# Designing a minibinder against a Hyphomicrobiales PAS domain-containing protein

Target: MSPEGEPVSDEAARLLAEIHAARGLLRTASDAVRPSAAALWTHVLREPGAPVDLALVRAIRTDPETARRYRALLAGQALAHAPLAIAAAHGPVSSRRIGPFALQILAGTEDAPPLLIVQTVGIRPPRLIEAILGDETRRLALPPPVNGVILLALDPAVPEASRLGDMLQDPACAVFLL

Starting binder: DAERAAKILKRRLRKEGLSDLAKLMSSPPFSRRFRELFEIISDSSDSSDDEESAAEIAEIIFRFLVNHRKTFRLPLN

Computed backbone of the complex, before any changes:
Amino acid sequence: MSPEGEPVSDEAARLLAEIHAARGLLRTASDAVRPSAAALWTHVLREPGAPVDLALVRAIRTDPETARRYRALLAGQALAHAPLAIAAAHGPVSSRRIGPFALQILAGTEDAPPLLIVQTVGIRPPRLIEAILGDETRRLALPPPVNGVILLALDPAVPEASRLGDMLQDPACAVFLL
Amino acid sequence: DAERAAKILKRRLRKEGLSDLAKLMSSPPFSRRFRELFEIISDSSDSSDDEESAAEIAEIIFRFLVNHRKTFRLPLN
Repeated sequence: MSPEGEPVSDEAARLLAEIHAARGLLRTASDAVRPSAAALWTHVLREPGAPVDLALVRAIRTDPETARRYRALLAGQALAHAPLAIAAAHGPVSSRRIGPFALQILAGTEDAPPLLIVQTVGIRPPRLIEAILGDETRRLALPPPVNGVILLALDPAVPEASRLGDMLQDPACAVFLL
Repeated sequence: DAERAAKILKRRLRKEGLSDLAKLMSSPPFSRRFRELFEIISDSSDSSDDEESAAEIAEIIFRFLVNHRKTFRLPLN
């Protein structure tokens, strides 16, 4: 007599046990290799262009727990951050609201680079912008505001600025103003 | 409005000895781009005084041009 549905086979049970054991080993290995809190804080506070610890960067890129810890520290240090852009459903994003700040990109032309525009409020303007898209991170210094507005040309001859401009137009990009 | 801000900006550039930038701002690709930038900045403003707004925005763009003059394609220099 065969009811609806089949019992779990010995092979399926063994596979599930192997998956569970593998997950346990991955957690243990991640704990043993993970960067210290001090190392992550040093990385959060780095100036643009400062030398970086490549092993730390690799850990942030490849270990989801380390990435989560880094993002949490970054969010705590930032003046404002936003995981979500105002997306037209299928196009690049040209504007975002990041806490009290408005961030916009004016697309470049043959004759002029793209412009990053940050409209600031309050007493503390941001000094740095960091974008995170997937496992990729870019950081750039911001000039001081004039009449509450930060304008920065994203020079295509500067790879960090060019890539940051591209990342900021992706609706999946997370943005931190520090 | 954008026309007023552009006049203020160009006049200031000429006074500061930056006539090459003033010429650049008059060329069609850059005049169109100036208008786009003006509207982005002014859209967030709540000022009811268009002349005061135009001067403030002209100052923003003046400082930007001075700081970034090497990134624009100038005819000579």

All structures and binding outcomes here are computer predictions, not measurements.

## Step 1

What does F30L, in binder helix 3, do?

Prediction: Affinity is essentially unchanged, so the starting binder remains the working design. Phe30 rests against target loop residues Asp111 and Ala112, while leucine only grazes Ala112. The ring's contact seems to contribute little.

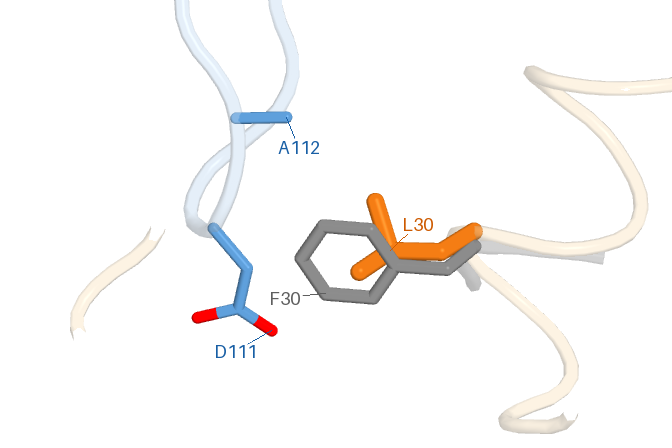
F30L beside target Asp111 and Ala112, with the old side chain gray, the new one orange and target residues blue. Only one of the repeated predictions is pictured each time, with dashes for its possible hydrogen bonds; the text counts only contacts that most of the models share.

## Step 2

How does I40E/H68Q fare?

Prediction: Affinity falls sharply, and no reliable complex emerges. Binder Ile40 (helix 3) lies on target Gln104, Leu106 and Ile117, and His68 (helix 4) on Leu152 and Ala153. Placing a charge on these mostly nonpolar strands is plausibly costly, though either change could be responsible.

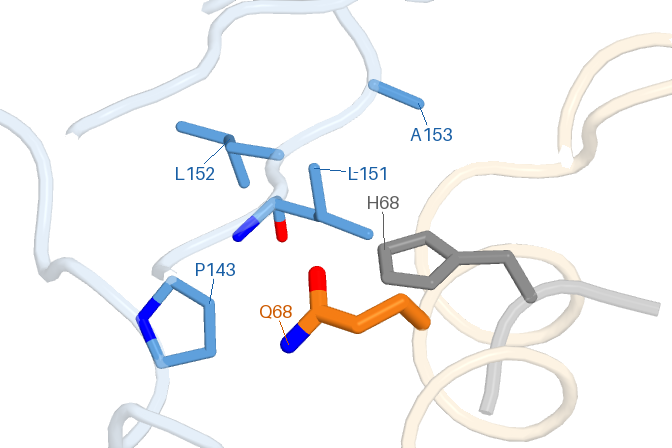
H68Q near target Leu152 and Ala153.

## Step 3

What follows from N67Y in helix 4?

Prediction: Affinity rises, and this becomes the working design. Binder Asn67 has no lasting target contact, whereas tyrosine reaches Pro143 in a target loop. Aromatic rings sit well against proline, which probably explains the gain.

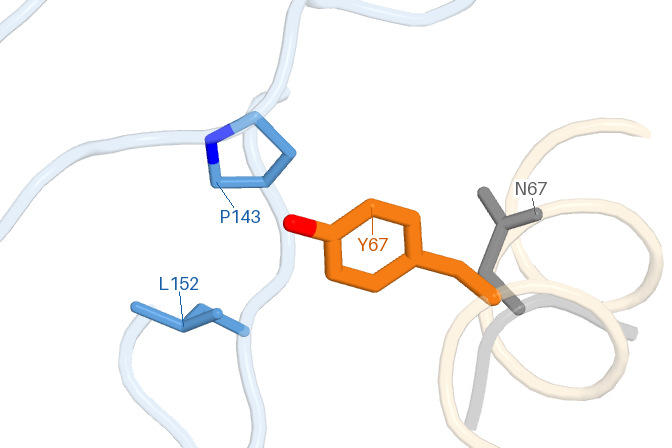
N67Y with target Pro143 and Leu152.

## Step 4

What is the effect of R33W/L37F/F64Y/T71R?

Prediction: The variant is a poorer binder and is dropped. In binder helix 3, Trp33 adds contact with target Thr109 but forfeits arginine's backbone hydrogen bonds, and Phe37 adds Leu106. In helix 4, Tyr64 loses target Leu152, and Arg71 replaces a hydrogen bond to Asp155 with a salt bridge. The losses cannot be assigned to one change.

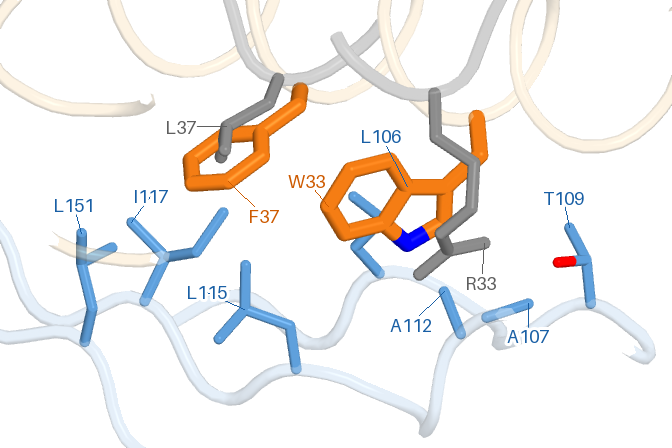
R33W and L37F near target Leu106, Thr109, Leu115 and Ile117.

## Step 5

How does the design respond to E36R/E59A/I60V/F72Q?

Prediction: Affinity drops steeply. Binder position 36 still meets target Leu106, and positions 59 and 72 remain marginal. Val60, in helix 4, trades target Asn147 for Leu151. Shortening a well-packed isoleucine may hurt, but these modest contact shifts do not explain so large a fall.

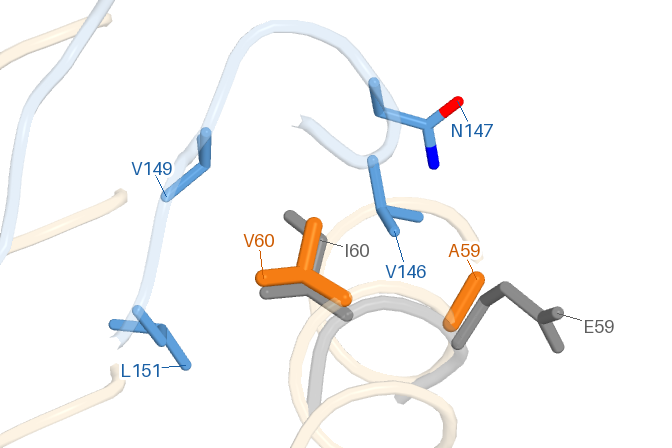
I60V and E59A near target Val146, Asn147 and Val149.

## Step 6

What happens with R14E/S42A/F64L/T71P?

Prediction: This is a much poorer binder, with no trustworthy docking. Binder positions 14 and 42 have no stable target contacts, but Phe64 covers target Leu115, Leu151, Leu152 and Ala153, and Thr71 hydrogen-bonds to Asp155. Leucine may underfill the patch, while proline removes the hydroxyl and could distort helix 4.

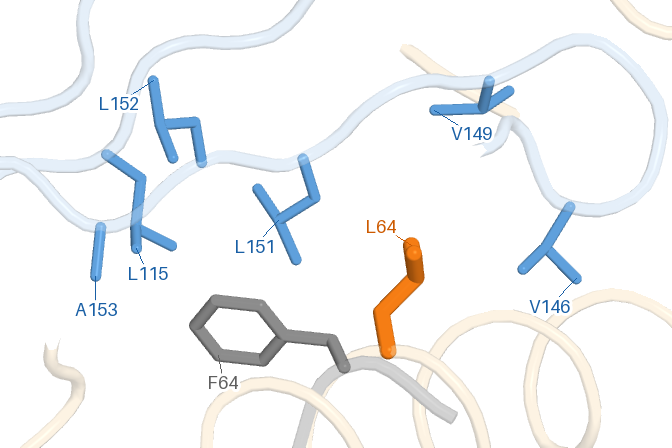
F64L near target Leu115, Leu151, Leu152 and Ala153.

## Step 7

What does I60Q do on its own?

Prediction: Affinity falls a long way. Binder Ile60 nestles against target Val146, Asn147 and Val149; glutamine keeps only Val146, hydrogen-bonding to its backbone. That bond apparently cannot repay the lost nonpolar packing.

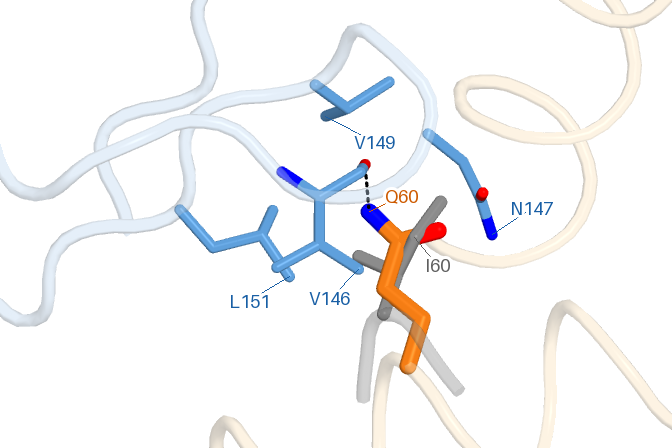
I60Q with target Val146, Asn147 and Val149.

## Step 8

How does I41Y/S44N/R63Y/T71W compare?

Prediction: It is a far poorer binder, and it sits differently on the target. In binder helix 3, Tyr41 gains packing on target Val146 and Val149, while Asn44 bonds to the backbone of Asn147 and Gly148 instead of to Gln119. In helix 4, Tyr63 loses target Val146 and Trp71 loses Asp155. The added bulk may displace the helices.

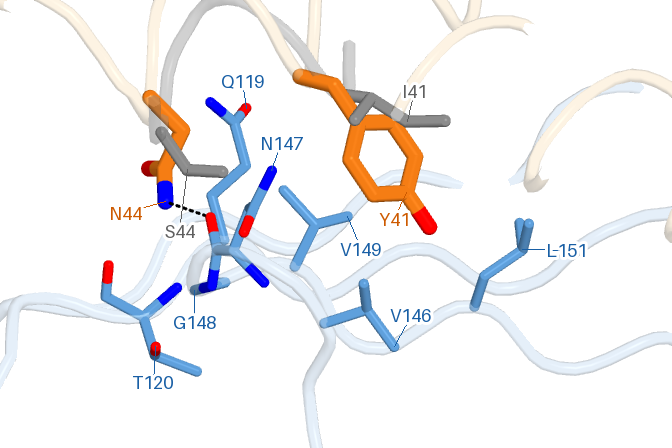
S44N and I41Y near target Gln119, Asn147 and Val149, with the old binder overlaid on the new pose.

## Step 9

What comes of E59D/L74R, both in helix 4?

Prediction: Affinity increases, and both changes enter the working design. Binder position 59 only brushes target Val146 and Asn147 either way. Leu74 has no regular partner, but Arg74 forms a salt bridge with target Asp155. This charge pairing is the likelier cause, though it is not tested alone.

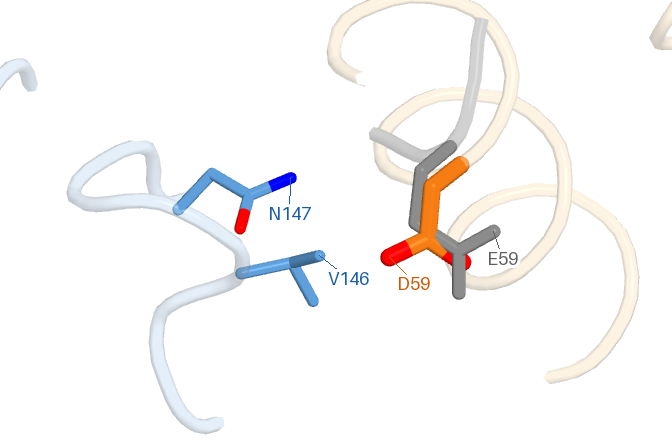
E59D beside target Val146 and Asn147.

## Step 10

Where does R33K/D59T/Y67M/N77F lead?

Prediction: Affinity falls. Binder Arg33 hydrogen-bonds to the backbone of target Leu106, Ala107 and Pro113; lysine keeps only the Ala107 bond and also loses packing on Ala112. Binder Met67 still meets target Pro143, Thr59 drifts out of contact, and terminal Phe77 skims Glu110. The reduced engagement at position 33 is a plausible cause.

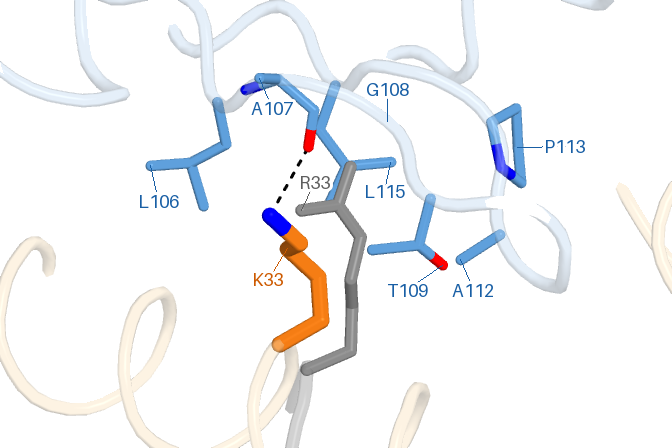
R33K near target Leu106, Ala107 and Pro113.

## Step 11

What does R33Y/R74W bring?

Prediction: The result is a poorer binder. Its Tyr33 adds packing on target Thr109 and Leu115 but retains only the backbone bond to Pro113. Binder Trp74 lies against target Ala112 and Pro113, abandoning the Asp155 salt bridge. The extra packing seems not to offset the lost polar interactions.

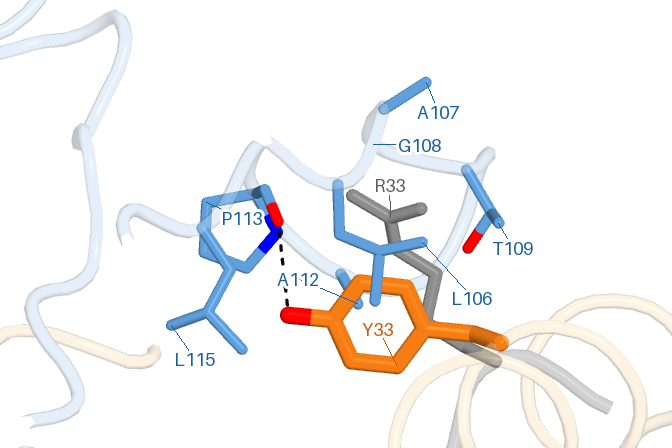
R33Y near target Leu106, Thr109, Pro113 and Leu115.

## Step 12

What does S27R, in a binder loop, do?

Prediction: Affinity holds level, and the change is not kept. Neither serine nor arginine makes a persistent target contact, so the added charge has no evident partner.

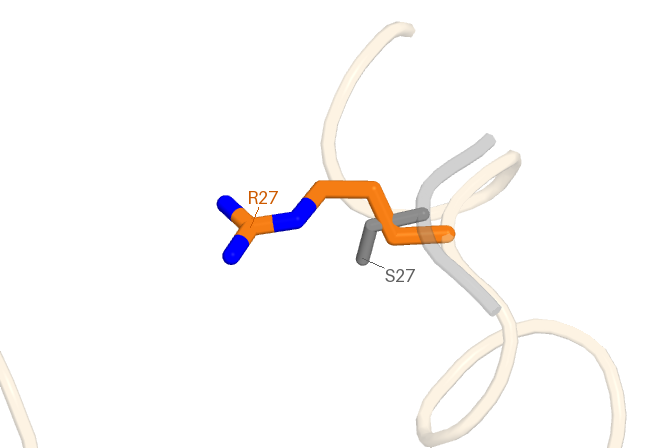
S27R, with no target residue near enough to draw.

## Step 13

How does E36R/S44H, in helix 3, fare?

Prediction: Affinity stays about the same, and the working design stands. Binder Arg36 leans on target Leu106 more than glutamate does, while His44 packs against target Gln119 in place of serine's hydrogen bond. Both positions appear tolerant, unless their effects cancel.

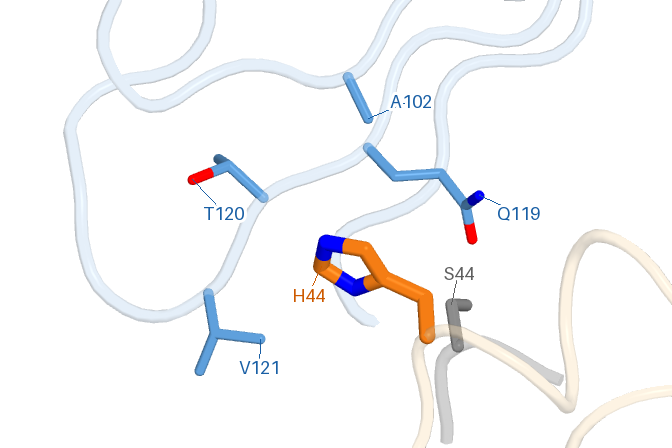
S44H beside target Gln119.

## Step 14

What about E36R/F64I?

Prediction: Affinity plunges, and the binder's placement becomes uncertain. Since E36R is tolerated in step 13, suspicion falls on F64I. Isoleucine is hydrophobic, but probably cannot span target Leu115, Leu151, Leu152 and Ala153 as the flat ring does.

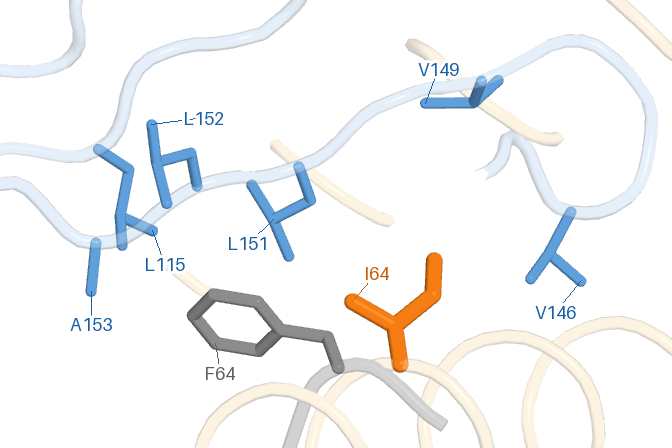
F64I near target Leu115, Leu151, Leu152 and Ala153.

## Step 15

What is the outcome of R33E/R74K?

Prediction: This is a far poorer binder, lacking a credible bound structure. Binder Glu33 cannot donate arginine's hydrogen bonds to the target backbone, and brings negative charge near target Glu110 and Asp111. Lys74 preserves the charge that pairs with target Asp155, so R33E is the likelier cause.

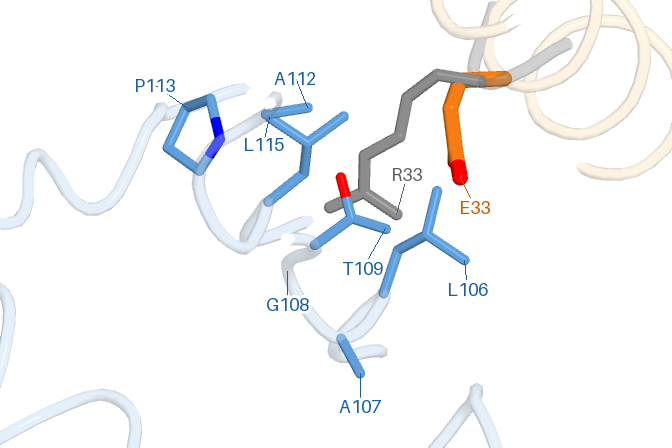
R33E near target Leu106, Ala107 and Pro113, with the variant overlaid on the earlier pose.

## Step 16

What results from F30L/L37M/F64N/T71V?

Prediction: Affinity falls heavily, with no dependable complex. F30L alone is neutral in step 1. Binder Asn64, however, offers a small polar group to a nonpolar patch, Val71 cannot hydrogen-bond to target Asp155, and Met37 alters the side chain covering Leu115, Ile117 and Leu151. Any of these could contribute.

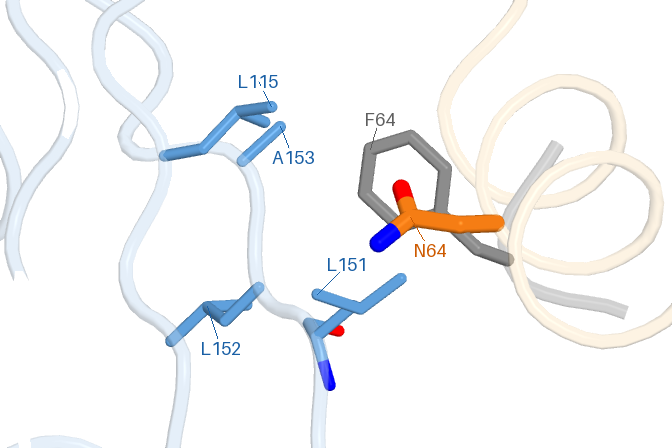
F64N near target Leu115, Leu151, Leu152 and Ala153.

## Step 17

How does L37Y/D59F/Y67F/H68A perform?

Prediction: It is a much poorer binder, and its docking is unresolved. Binder Tyr37 may crowd the hydrophobic target strands that leucine fits, and Ala68 lacks histidine's packing on target Leu152 and backbone bond to Ala153. D59F affects a peripheral position and Y67F keeps a ring, so they seem less likely causes.

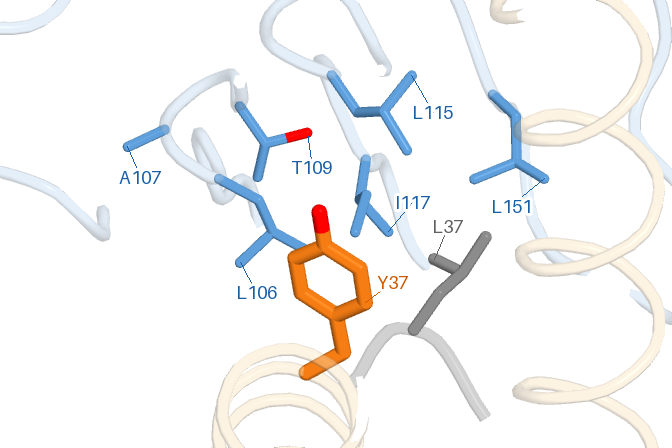
L37Y near target Leu115, Ile117 and Leu151.

## Step 18

What does S27R/R33W/R63H/P75F do?

Prediction: Affinity rises, and all four changes are kept. Binder Arg27 now forms a salt bridge with target Asp111. Trp33 exchanges backbone hydrogen bonds for wider packing on target Leu106, Thr109, Ala112 and Leu115, while His63 stays on Val146. At the end of helix 4, Phe75 covers target Glu110 through Pro113, where proline has no lasting contact.

S27R is neutral alone and R33W belongs to a poorer variant in step 4, so the gain may come from Phe75 or from several residues enclosing this target loop together.

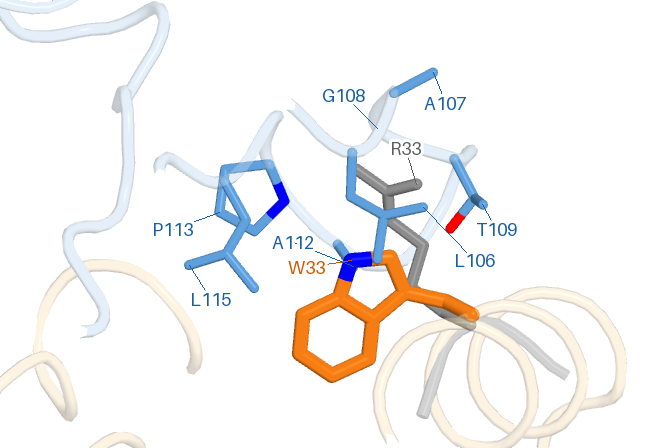
R33W near target Leu106, Thr109, Ala112 and Leu115.

## The resulting design

The best design carries S27R/R33W/E59D/R63H/N67Y/R74R's arginine at 74 (L74R)/P75F. It is a far better predicted binder than the start, with a confidently modelled interface.

Final binder: DAERAAKILKRRLRKEGLSDLAKLMSRPPFSRWFRELFEIISDSSDSSDDEESAAEIADIIFHFLVYHRKTFRRFLN

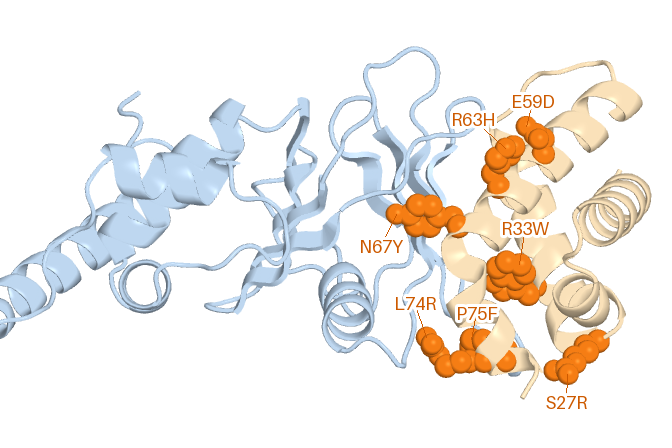
The final complex, with the target pale blue, the binder pale orange and side chains that differ from the start as orange spheres.

## What this target wants

The predictions favor a hydrophobic core from binder helices 3 and 4: Leu37, Ile40, Ile60 and Phe64, laid over target Leu106, Leu115, Ile117, Val146, Val149 and Leu151. Binder His68 adjoins this core, bonding to the target backbone at Ala153.

Around it, they favor an aromatic residue at binder position 67 against target Pro143, and Thr71 and Arg74 facing Asp155. The target loop from Thr109 to Pro113 suits binder Trp33, Phe75 and Arg27, though these are supported only as a group. Binder positions 30, 36 and 44 appear more forgiving.

They disfavor polar side chains in the core, most clearly at binder position 60, and probably negative charge at 33 or 40. Every variant replacing Phe64 is a poorer predicted binder, although each carries other changes too.